Researcher: The target is a DUF6566 domain-containing protein from Bacteria candidate phyla: MVQRKIFPAYGGYNVAVASEQMKDGKWAAVATITHSTGTGQRIIDLPIPNQRFETEEEAERSVVKMAMEWIDRNAPSEESGDPAKVA

The starting antibody Fv is: VH: QVQLVQSGAEVKKPGASVKLSCKASGFTFTESYMSWVRQAPGQGLEWMGEIFVGFGITNYAQKFQGRVTITADTSTSTAYMELSSLRSEDTAVYYCARRDRYYEIPKDSDEPPQGQSWGQGTLVTVSS VL: DIQMTQSPSSLSASVGDKVTITCHASQGIIDQLAWYQQKPGKAPKPLIYAASLRESGVPSRFSGGGSGADYTLTISSLQPEDFATYYCQQYLQYPLTFGQGTKVEIK

Predicted starting complex, target first:
Amino acid sequence: MVQRKIFPAYGGYNVAVASEQMKDGKWAAVATITHSTGTGQRIIDLPIPNQRFETEEEAERSVVKMAMEWIDRNAPSEESGDPAKVA
Amino acid sequence: QVQLVQSGAEVKKPGASVKLSCKASGFTFTESYMSWVRQAPGQGLEWMGEIFVGFGITNYAQKFQGRVTITADTSTSTAYMELSSLRSEDTAVYYCARRDRYYEIPKDSDEPPQGQSWGQGTLVTVSS
Amino acid sequence: DIQMTQSPSSLSASVGDKVTITCHASQGIIDQLAWYQQKPGKAPKPLIYAASLRESGVPSRFSGGGSGADYTLTISSLQPEDFATYYCQQYLQYPLTFGQGTKVEIK
Repeated sequence: MVQRKIFPAYGGYNVAVASEQMKDGKWAAVATITHSTGTGQRIIDLPIPNQRFETEEEAERSVVKMAMEWIDRNAPSEESGDPAKVA
Repeated sequence: QVQLVQSGAEVKKPGASVKLSCKASGFTFTESYMSWVRQAPGQGLEWMGEIFVGFGITNYAQKFQGRVTITADTSTSTAYMELSSLRSEDTAVYYCARRDRYYEIPKDSDEPPQGQSWGQGTLVTVSS
Repeated sequence: DIQMTQSPSSLSASVGDKVTITCHASQGIIDQLAWYQQKPGKAPKPLIYAASLRESGVPSRFSGGGSGADYTLTISSLQPEDFATYYCQQYLQYPLTFGQGTKVEIK
């Protein structure tokens, strides 16, 4: 299907990103978060990012930021407060 | 179990407003999108708009901008759609639909949880 | 706005036939495409999301394909319960938009 770039995240999460150039020359991107756990797999589709950007990199960076914010809110943290290890 | 239960059928005169409700249960209401889609008799599906419940952020199709208002009441887990200045061409079945942001697949399962749910529909008839 | 155009508008087929419905987006939509089945008097039933992923409980004879701006729904061996109207929908950007529908009728 569509080619995805994989961005490793901390805590064993992965962010799969795809982008496309729109009709007006601007770029849109989408992201999916995956996390394989001992009890299964979590798949998280992010909200529709109804923003367009001048470059592919800007679009991708925007959805990666959204994905990292979700992971920060929802990923378990260690008792000591240390950040989860990036996979 | 996810359920979306819509309010009952309405008969309205042109120029009136209608406010429909969609009571949600079985999921985290504040983490979902609640959409409204209508279907005129014998016609296709028409997306009207949606609300991201947790932030109260709405997006509307331009055709309905200025006439439609979508809201949510988190204390009752109920989404609402109000359409004003009704015309006979607004006669349709109005559906609410939920879109989830995420789902989990248990390790020993080969089927994902259902991520989308639709209400039963509400008929609105606009006649003079 | 992203316009969605389905082909054909209707088709007649027999039980056991392979049926293919196409959906063309006016620009690329990054696989952000859903398919729905609707029977008269019923709410639409979700079939496919992300262009190719089946919703829970959807039989394996339903498959989605395509990329960019052009997508397909395929029913590999049509069953009596599959006679319905099928809709595609893009959800890359607002406003979300549906195709006009494809009615699949018994021959």

Where do they meet?

Modeller: The VH CDR-H3 loop runs along target residues T39 to D45, pairing backbone to backbone with the strand there. VL CDR-L1 covers A18 to K23, A28, V30 and the N-terminus, while VL CDR-L3 reaches I48 and N50. Numbering is sequential along each chain, and residues without VH or VL are the target's. All structures and outcomes here are computed predictions, with no lab measurement behind them.

Researcher: VL Y94 lies against I48 and N50, its backbone hydrogen-bonding to N50. Is a gain, a loss or no change predicted from VL Y94L?

Modeller: A loss. Leucine still touches N50, but the I48 contact and the hydrogen bond disappear, which probably explains it.

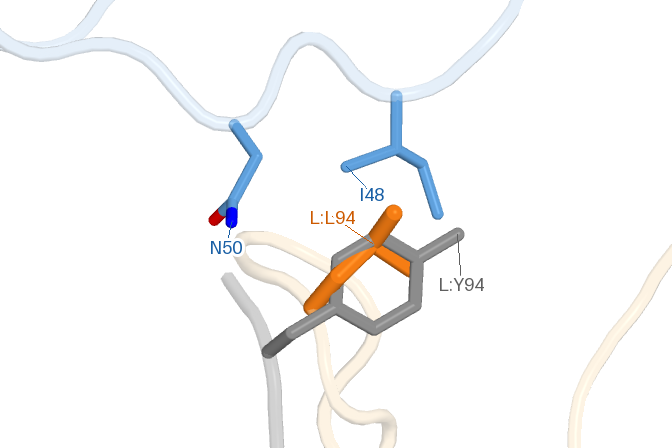
VL Y94L beside I48 and N50, with the old side chain gray, the new one orange and target residues blue. The close-ups each come from a single predicted structure, whose polar contacts are dashed; a bond that most other predictions lack is treated as absent in the text.

Researcher: VH I105 pairs with the Q41 backbone, VL Q32 touches V30, VL Y91 grazes I48, and VL Q93 grazes M22, I48, N50 and R52. Say what VH I105L with VL Q32L, Y91W and Q93K does to the modelled interaction.

Modeller: It loosens it greatly, leaving no reliable binding position. Lysine near R52 could be repelled, but no single replacement can be blamed.

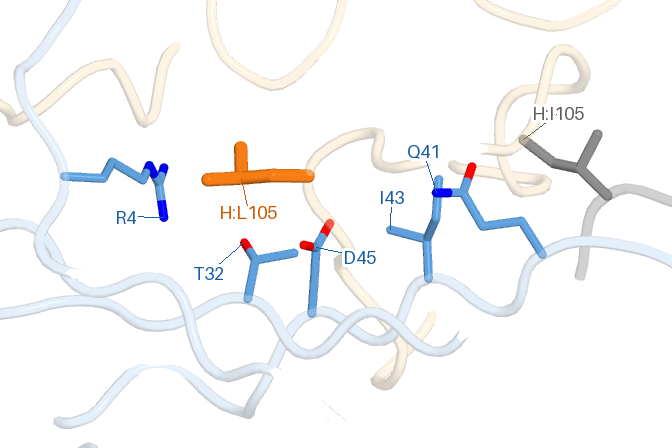
VH I105L laid onto the earlier pose, near Q41, I43 and D45.

Researcher: VH Y33 touches P47 and hydrogen-bonds to the I48 backbone; VH R101 pairs with D45 and touches P47. Does VH Y33L, R101N and I105Y with VL Y94I improve predicted binding over the best design so far?

Modeller: No, it declines. The antibody shifts: VH L33 loses steady contact, VH N101 only skims L46 and P47, and VL I94 keeps just its N50 contact. VH Y105 now pairs with I43 and VH Y103 with D45, while VH K107 loses its T39 bond. The loop seems to slip along the strand.

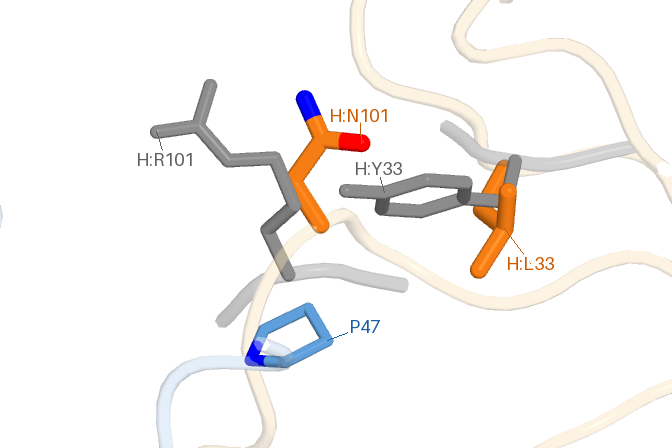
VH R101N and Y33L near P47, with the old binder laid onto the new pose.

Researcher: VH K107 pairs with the T39 backbone and touches T39 and G40. Is VH K107S with R101P, at the D45 pairing, a predicted improvement or regression?

Modeller: A large regression, with no dependable pose. Proline lacks a backbone NH and could disrupt strand pairing, though the serine may contribute.

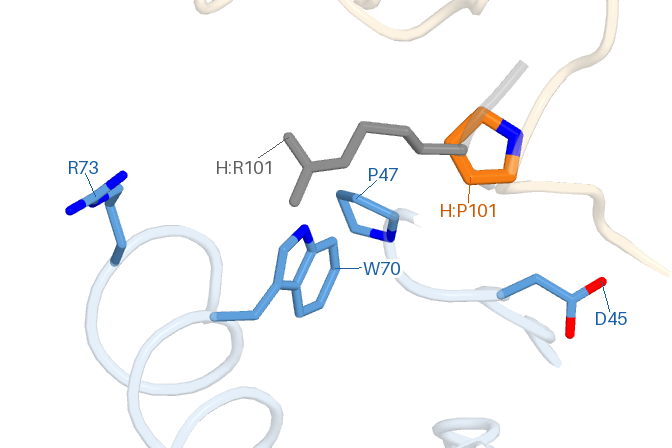
VH R101P near D45, P47 and W70.

Researcher: VL I30 nestles among A18, S19, E20, A28 and V30, its backbone bonding to E20. Can I order VL I30R with VH Y33I, beside P47, without expecting to lose binding?

Modeller: No, predicted binding drops sharply, and the complex is no longer placed with confidence. A long, charged arginine probably suits that largely nonpolar patch poorly, but VH also loses a ring.

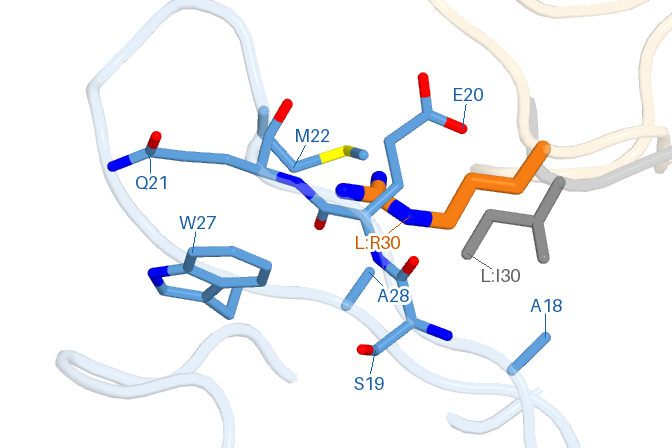
VL I30R laid onto the earlier pose, near A18, S19, E20 and A28.

Researcher: VH E104 rests against R42, and VL G28 hardly reaches E20 and M22. Gain, loss or no change from VH E104D with VL G28Y?

Modeller: A predicted gain, and both carry forward in the best design so far. VH D104 forms a salt bridge with R42, and VL Y28 lies across E20, M22 and K23. The shorter acid may position its charge better, while the ring covers surface glycine cannot. This candidate doesn't separate the two.

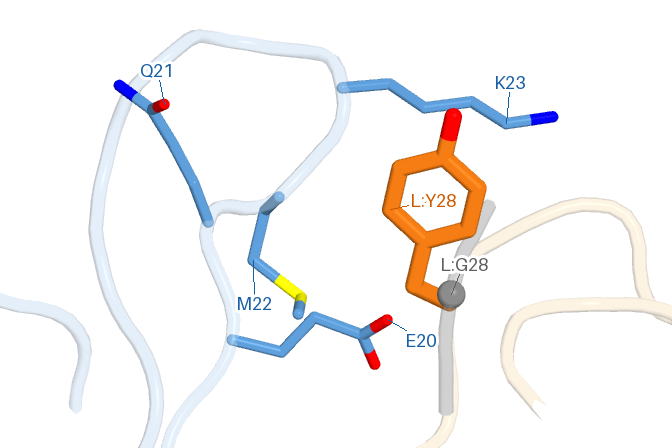
VL G28Y beside E20, M22 and K23.

Researcher: VH Y33 now touches only P47, and VH R101 bonds to D45 and touches L46. VL Q27 contacts M22 and K23, bonding to the K23 backbone, and VL S52 grazes M1. What do VH Y33M and R101S with VL Q27Y and S52Y do?

Modeller: They loosen the predicted interaction greatly. VH M33 has no stable contact, VH S101 keeps only backbone pairing, and VL Y27 merely brushes R52. New contacts, including VL Y52 with M1 and a VH R99 salt bridge to D45, apparently cannot compensate.

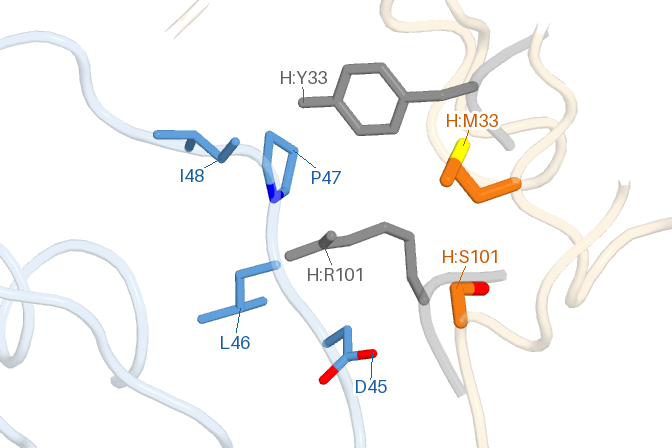
VH R101S and Y33M near D45, L46, P47 and I48.

Researcher: VH R101 holds D45 through both backbone and side chain. Does VH R101I alone improve predicted binding?

Modeller: No, it is on a par, so arginine stays. Isoleucine loses the side-chain contacts but keeps the backbone pairing, which may be what matters most here.

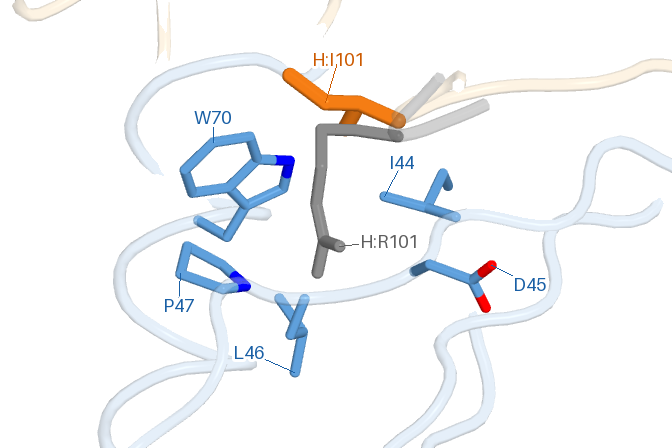
VH R101I near I44, D45, L46 and P47.

Researcher: And is VH R101H, at that same D45 contact, an improvement or a regression?

Modeller: Neither; it is predicted to perform on par and isn't kept. Histidine retains a backbone hydrogen bond to D45, again suggesting that arginine's side chain is dispensable.

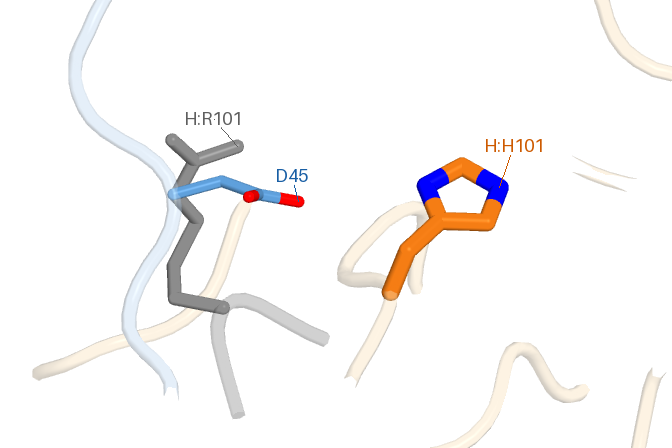
VH R101H beside D45, with the old binder laid onto the new pose.

Researcher: VL Q27 sits against M22 and K23 and bonds to the K23 backbone. Can I order VL Q27Y alone without worrying?

Modeller: No, binding likely drops steeply; no credible pose emerges. The rigid ring probably cannot reproduce glutamine's fit and hydrogen bond. This replacement could also account for much of the loss in the earlier candidate containing it.

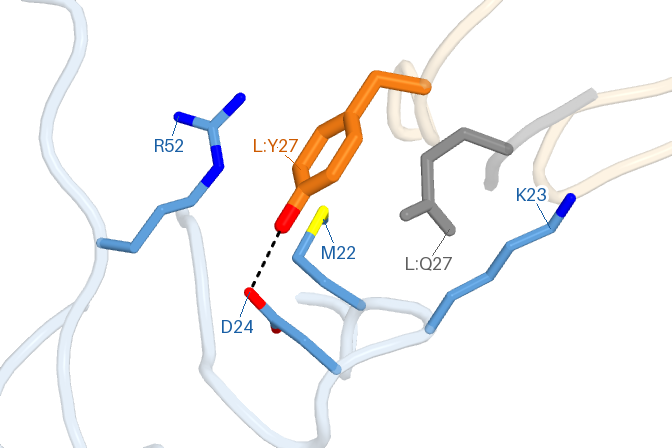
VL Q27Y near M22, K23 and D24.

Researcher: Gain, loss or no change from VH R101L, at D45, with VL Y28G, at E20, M22 and K23?

Modeller: A predicted loss. VH L101 keeps the D45 pairing and touches I44 and W70, but VL G28 scarcely reaches the target, and VL Q27 loses its K23 bond. The missing ring is the likelier cause.

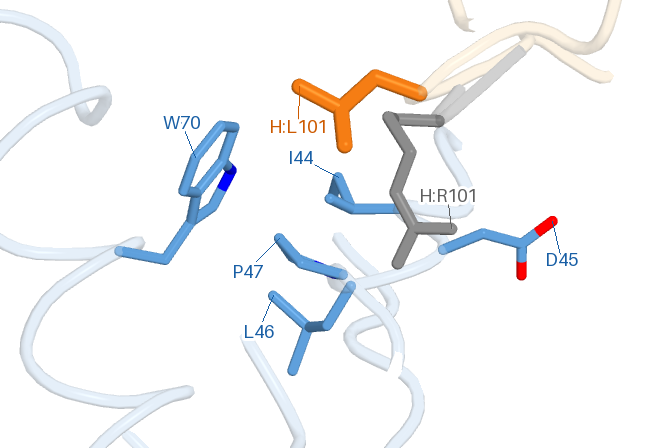
VH R101L near I44, D45 and W70.

Researcher: VH Y103 pairs with and leans on I43, VL Y28 covers E20, M22 and K23, VL Y91 grazes I48, and VL Y94 contacts I48 and N50. Say what VH Y103L with VL Y28F, Y91L and Y94V does.

Modeller: It loosens the modelled interaction drastically, with no trustworthy arrangement left. Four tyrosines change together, so their individual roles stay unresolved.

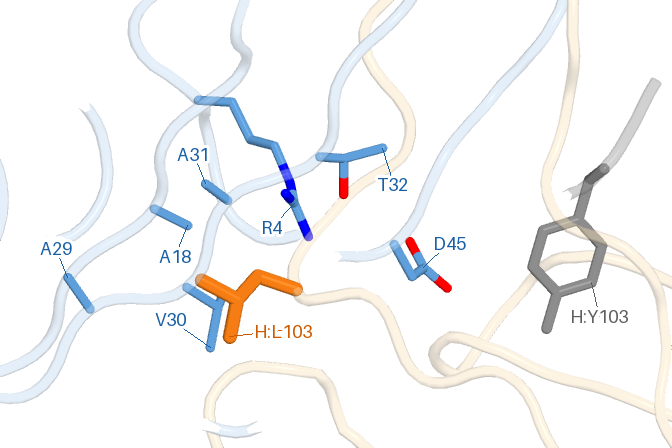
VH Y103L laid onto the earlier pose, near V30, T32 and D45.

Researcher: Does VL Y28I, in place of the ring over E20, M22 and K23, improve on the best design so far?

Modeller: No, predicted binding declines sharply. Isoleucine touches E20 and M22 but misses K23, and VL Q27 loses its hold on M22 and K23. Hydrophobicity alone seems insufficient; tyrosine's reach may also steady its neighbour.

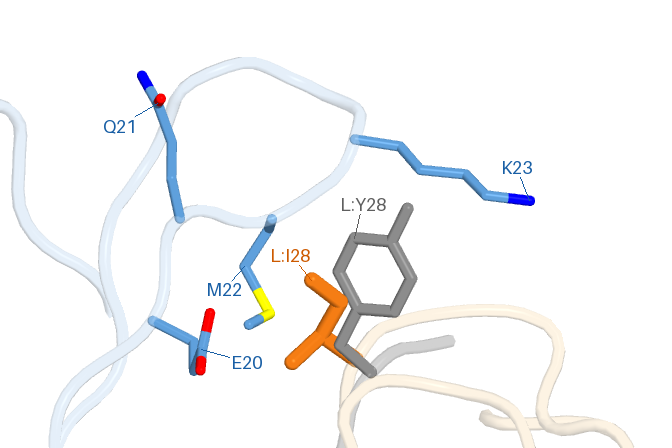
VL Y28I beside E20, M22 and K23.

Researcher: VH Y33 rests on P47. Is VH Y33F an improvement or a regression?

Modeller: A predicted improvement, and it carries forward. Phenylalanine touches both L46 and P47, while VH R99 gains contact with I48 and VH Y102 bonds to R42. The hydroxyl had already lost its I48 bond, so removing it may let the ring settle better against nonpolar residues.

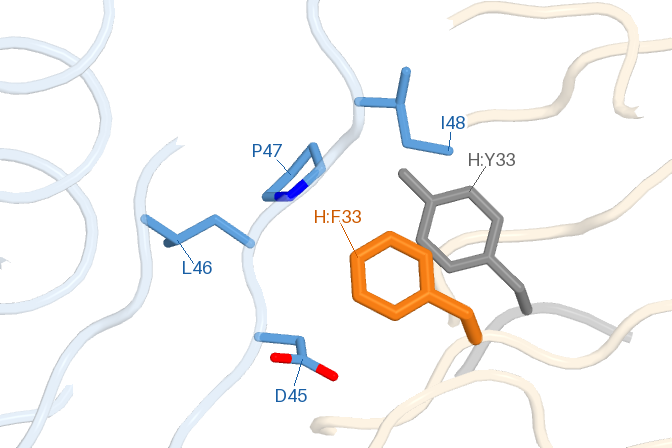
VH Y33F near L46, P47 and I48.

Researcher: VL Y28 still spans E20, M22 and K23. Can I order VL Y28G by itself without losing binding?

Modeller: No, expect a large drop. Glycine makes only glancing contact, and VL Q27 again loses its K23 bond. With nothing else changed, this points to the tyrosine as a major contributor.

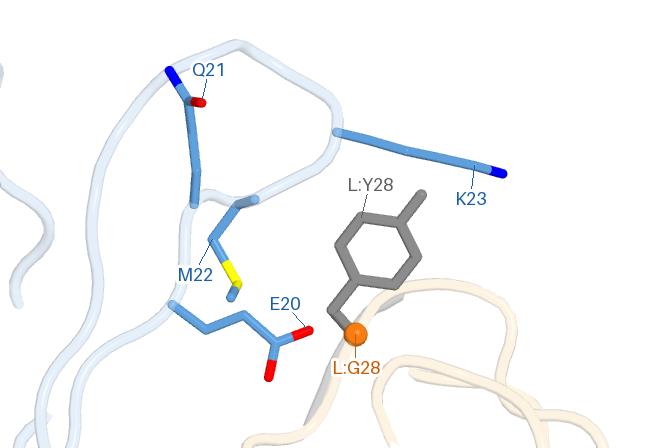
VL Y28G beside E20, M22 and K23.

Researcher: VH R101 bonds to D45, VH I105 pairs with Q41 and touches I43, VL Q93 hydrogen-bonds to R52, and VL Y94 contacts I48 and N50. Gain, loss or no change from VH R101Q and I105V with VL Q93E and Y94R?

Modeller: A predicted gain, and all four carry forward. VH Q101 bonds to the D45 backbone through both main chain and side chain, and touches I44. VH V105 preserves the old contacts. VL E93 touches N50 and forms a salt bridge with R52, while VL R94 keeps the N50 backbone bond that leucine lost. The added charge pair plausibly helps, but none is isolated.

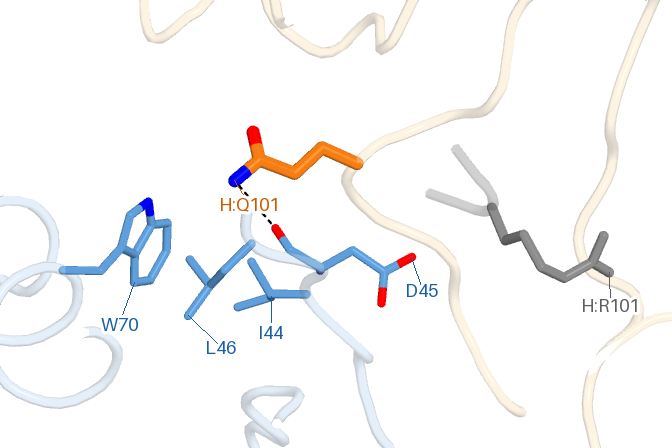
VH R101Q near I44, D45 and W70, with the old binder laid onto the new pose.

Researcher: VH Y103 pairs with I43 and lies against it. What does VH Y103F do?

Modeller: Nothing notable; the predicted interaction holds, and tyrosine stays. Both contacts persist, suggesting the hydroxyl adds little.

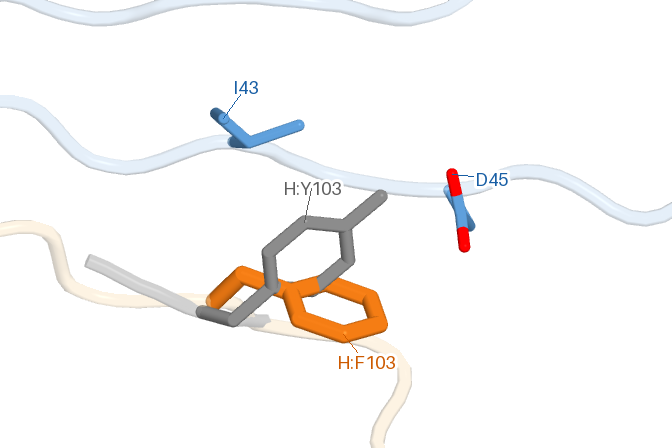
VH Y103F near I43 and D45.

Researcher: VL S52 skims M1, and VL E93 engages N50 and R52. Does VL S52M with E93D improve predicted binding?

Modeller: No, it is on a par, and neither is kept. Methionine contacts M1 more fully, and aspartate preserves the N50 contact and R52 salt bridge. Either acid seems able to reach.

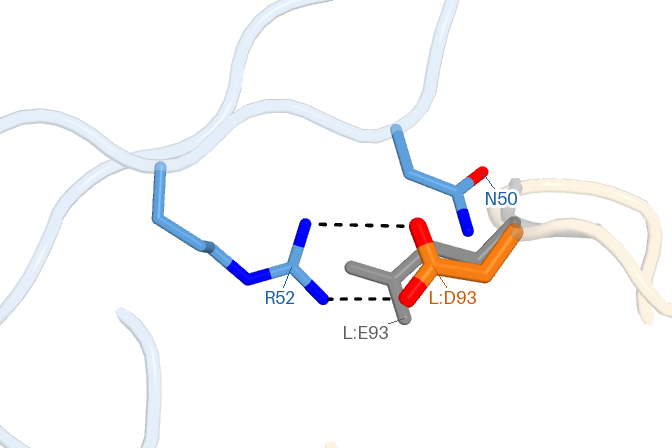
VL E93D beside N50 and R52.

Researcher: Which design is best overall?

Modeller: The one with VH Y33F, R101Q, E104D and I105V plus VL G28Y, Q93E and Y94R. Its interface is confidently modelled, and it is predicted to bind far better than the start: VH: QVQLVQSGAEVKKPGASVKLSCKASGFTFTESFMSWVRQAPGQGLEWMGEIFVGFGITNYAQKFQGRVTITADTSTSTAYMELSSLRSEDTAVYYCARRDQYYDVPKDSDEPPQGQSWGQGTLVTVSS VL: DIQMTQSPSSLSASVGDKVTITCHASQYIIDQLAWYQQKPGKAPKPLIYAASLRESGVPSRFSGGGSGADYTLTISSLQPEDFATYYCQQYLERPLTFGQGTKVEIK

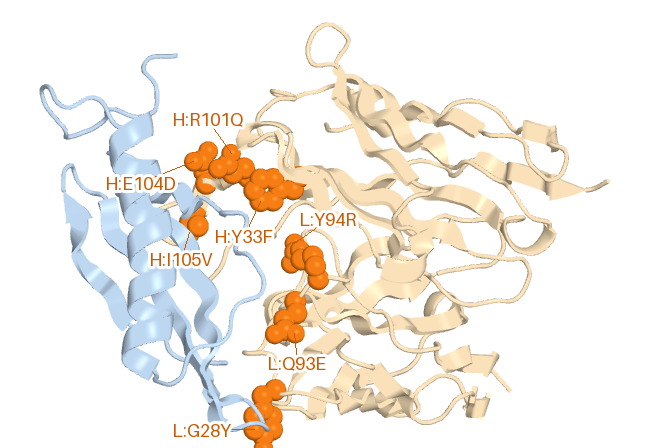
The final complex, target pale blue and binder pale orange, with side chains that differ from the start as orange spheres.

Researcher: So what does this target want from a binder?

Modeller: The predictions favor a loop that pairs with the backbone of T39, Q41, I43 and D45, through VH positions 107, 105, 103 and 101. VH 101 tolerates varied side chains, and VH 103 accepts tyrosine or phenylalanine. They favor phenylalanine at VH 33 beside L46 and, on evidence from combined replacements, acids at VH 104 and VL 93 facing R42 and R52.

In VL, the clearest preferences are glutamine at 27 and tyrosine at 28, together holding E20, M22 and K23. Keep the nonpolar VL I30 in its patch and the backbone bond from VL 94 to N50.

Avoid tyrosine at VL 27, glycine or isoleucine at VL 28, and leucine at VL 94. Proline at VH 101, arginine at VL 30 and nonaromatic residues at VH 33 are also suspect, though they appear only alongside other replacements.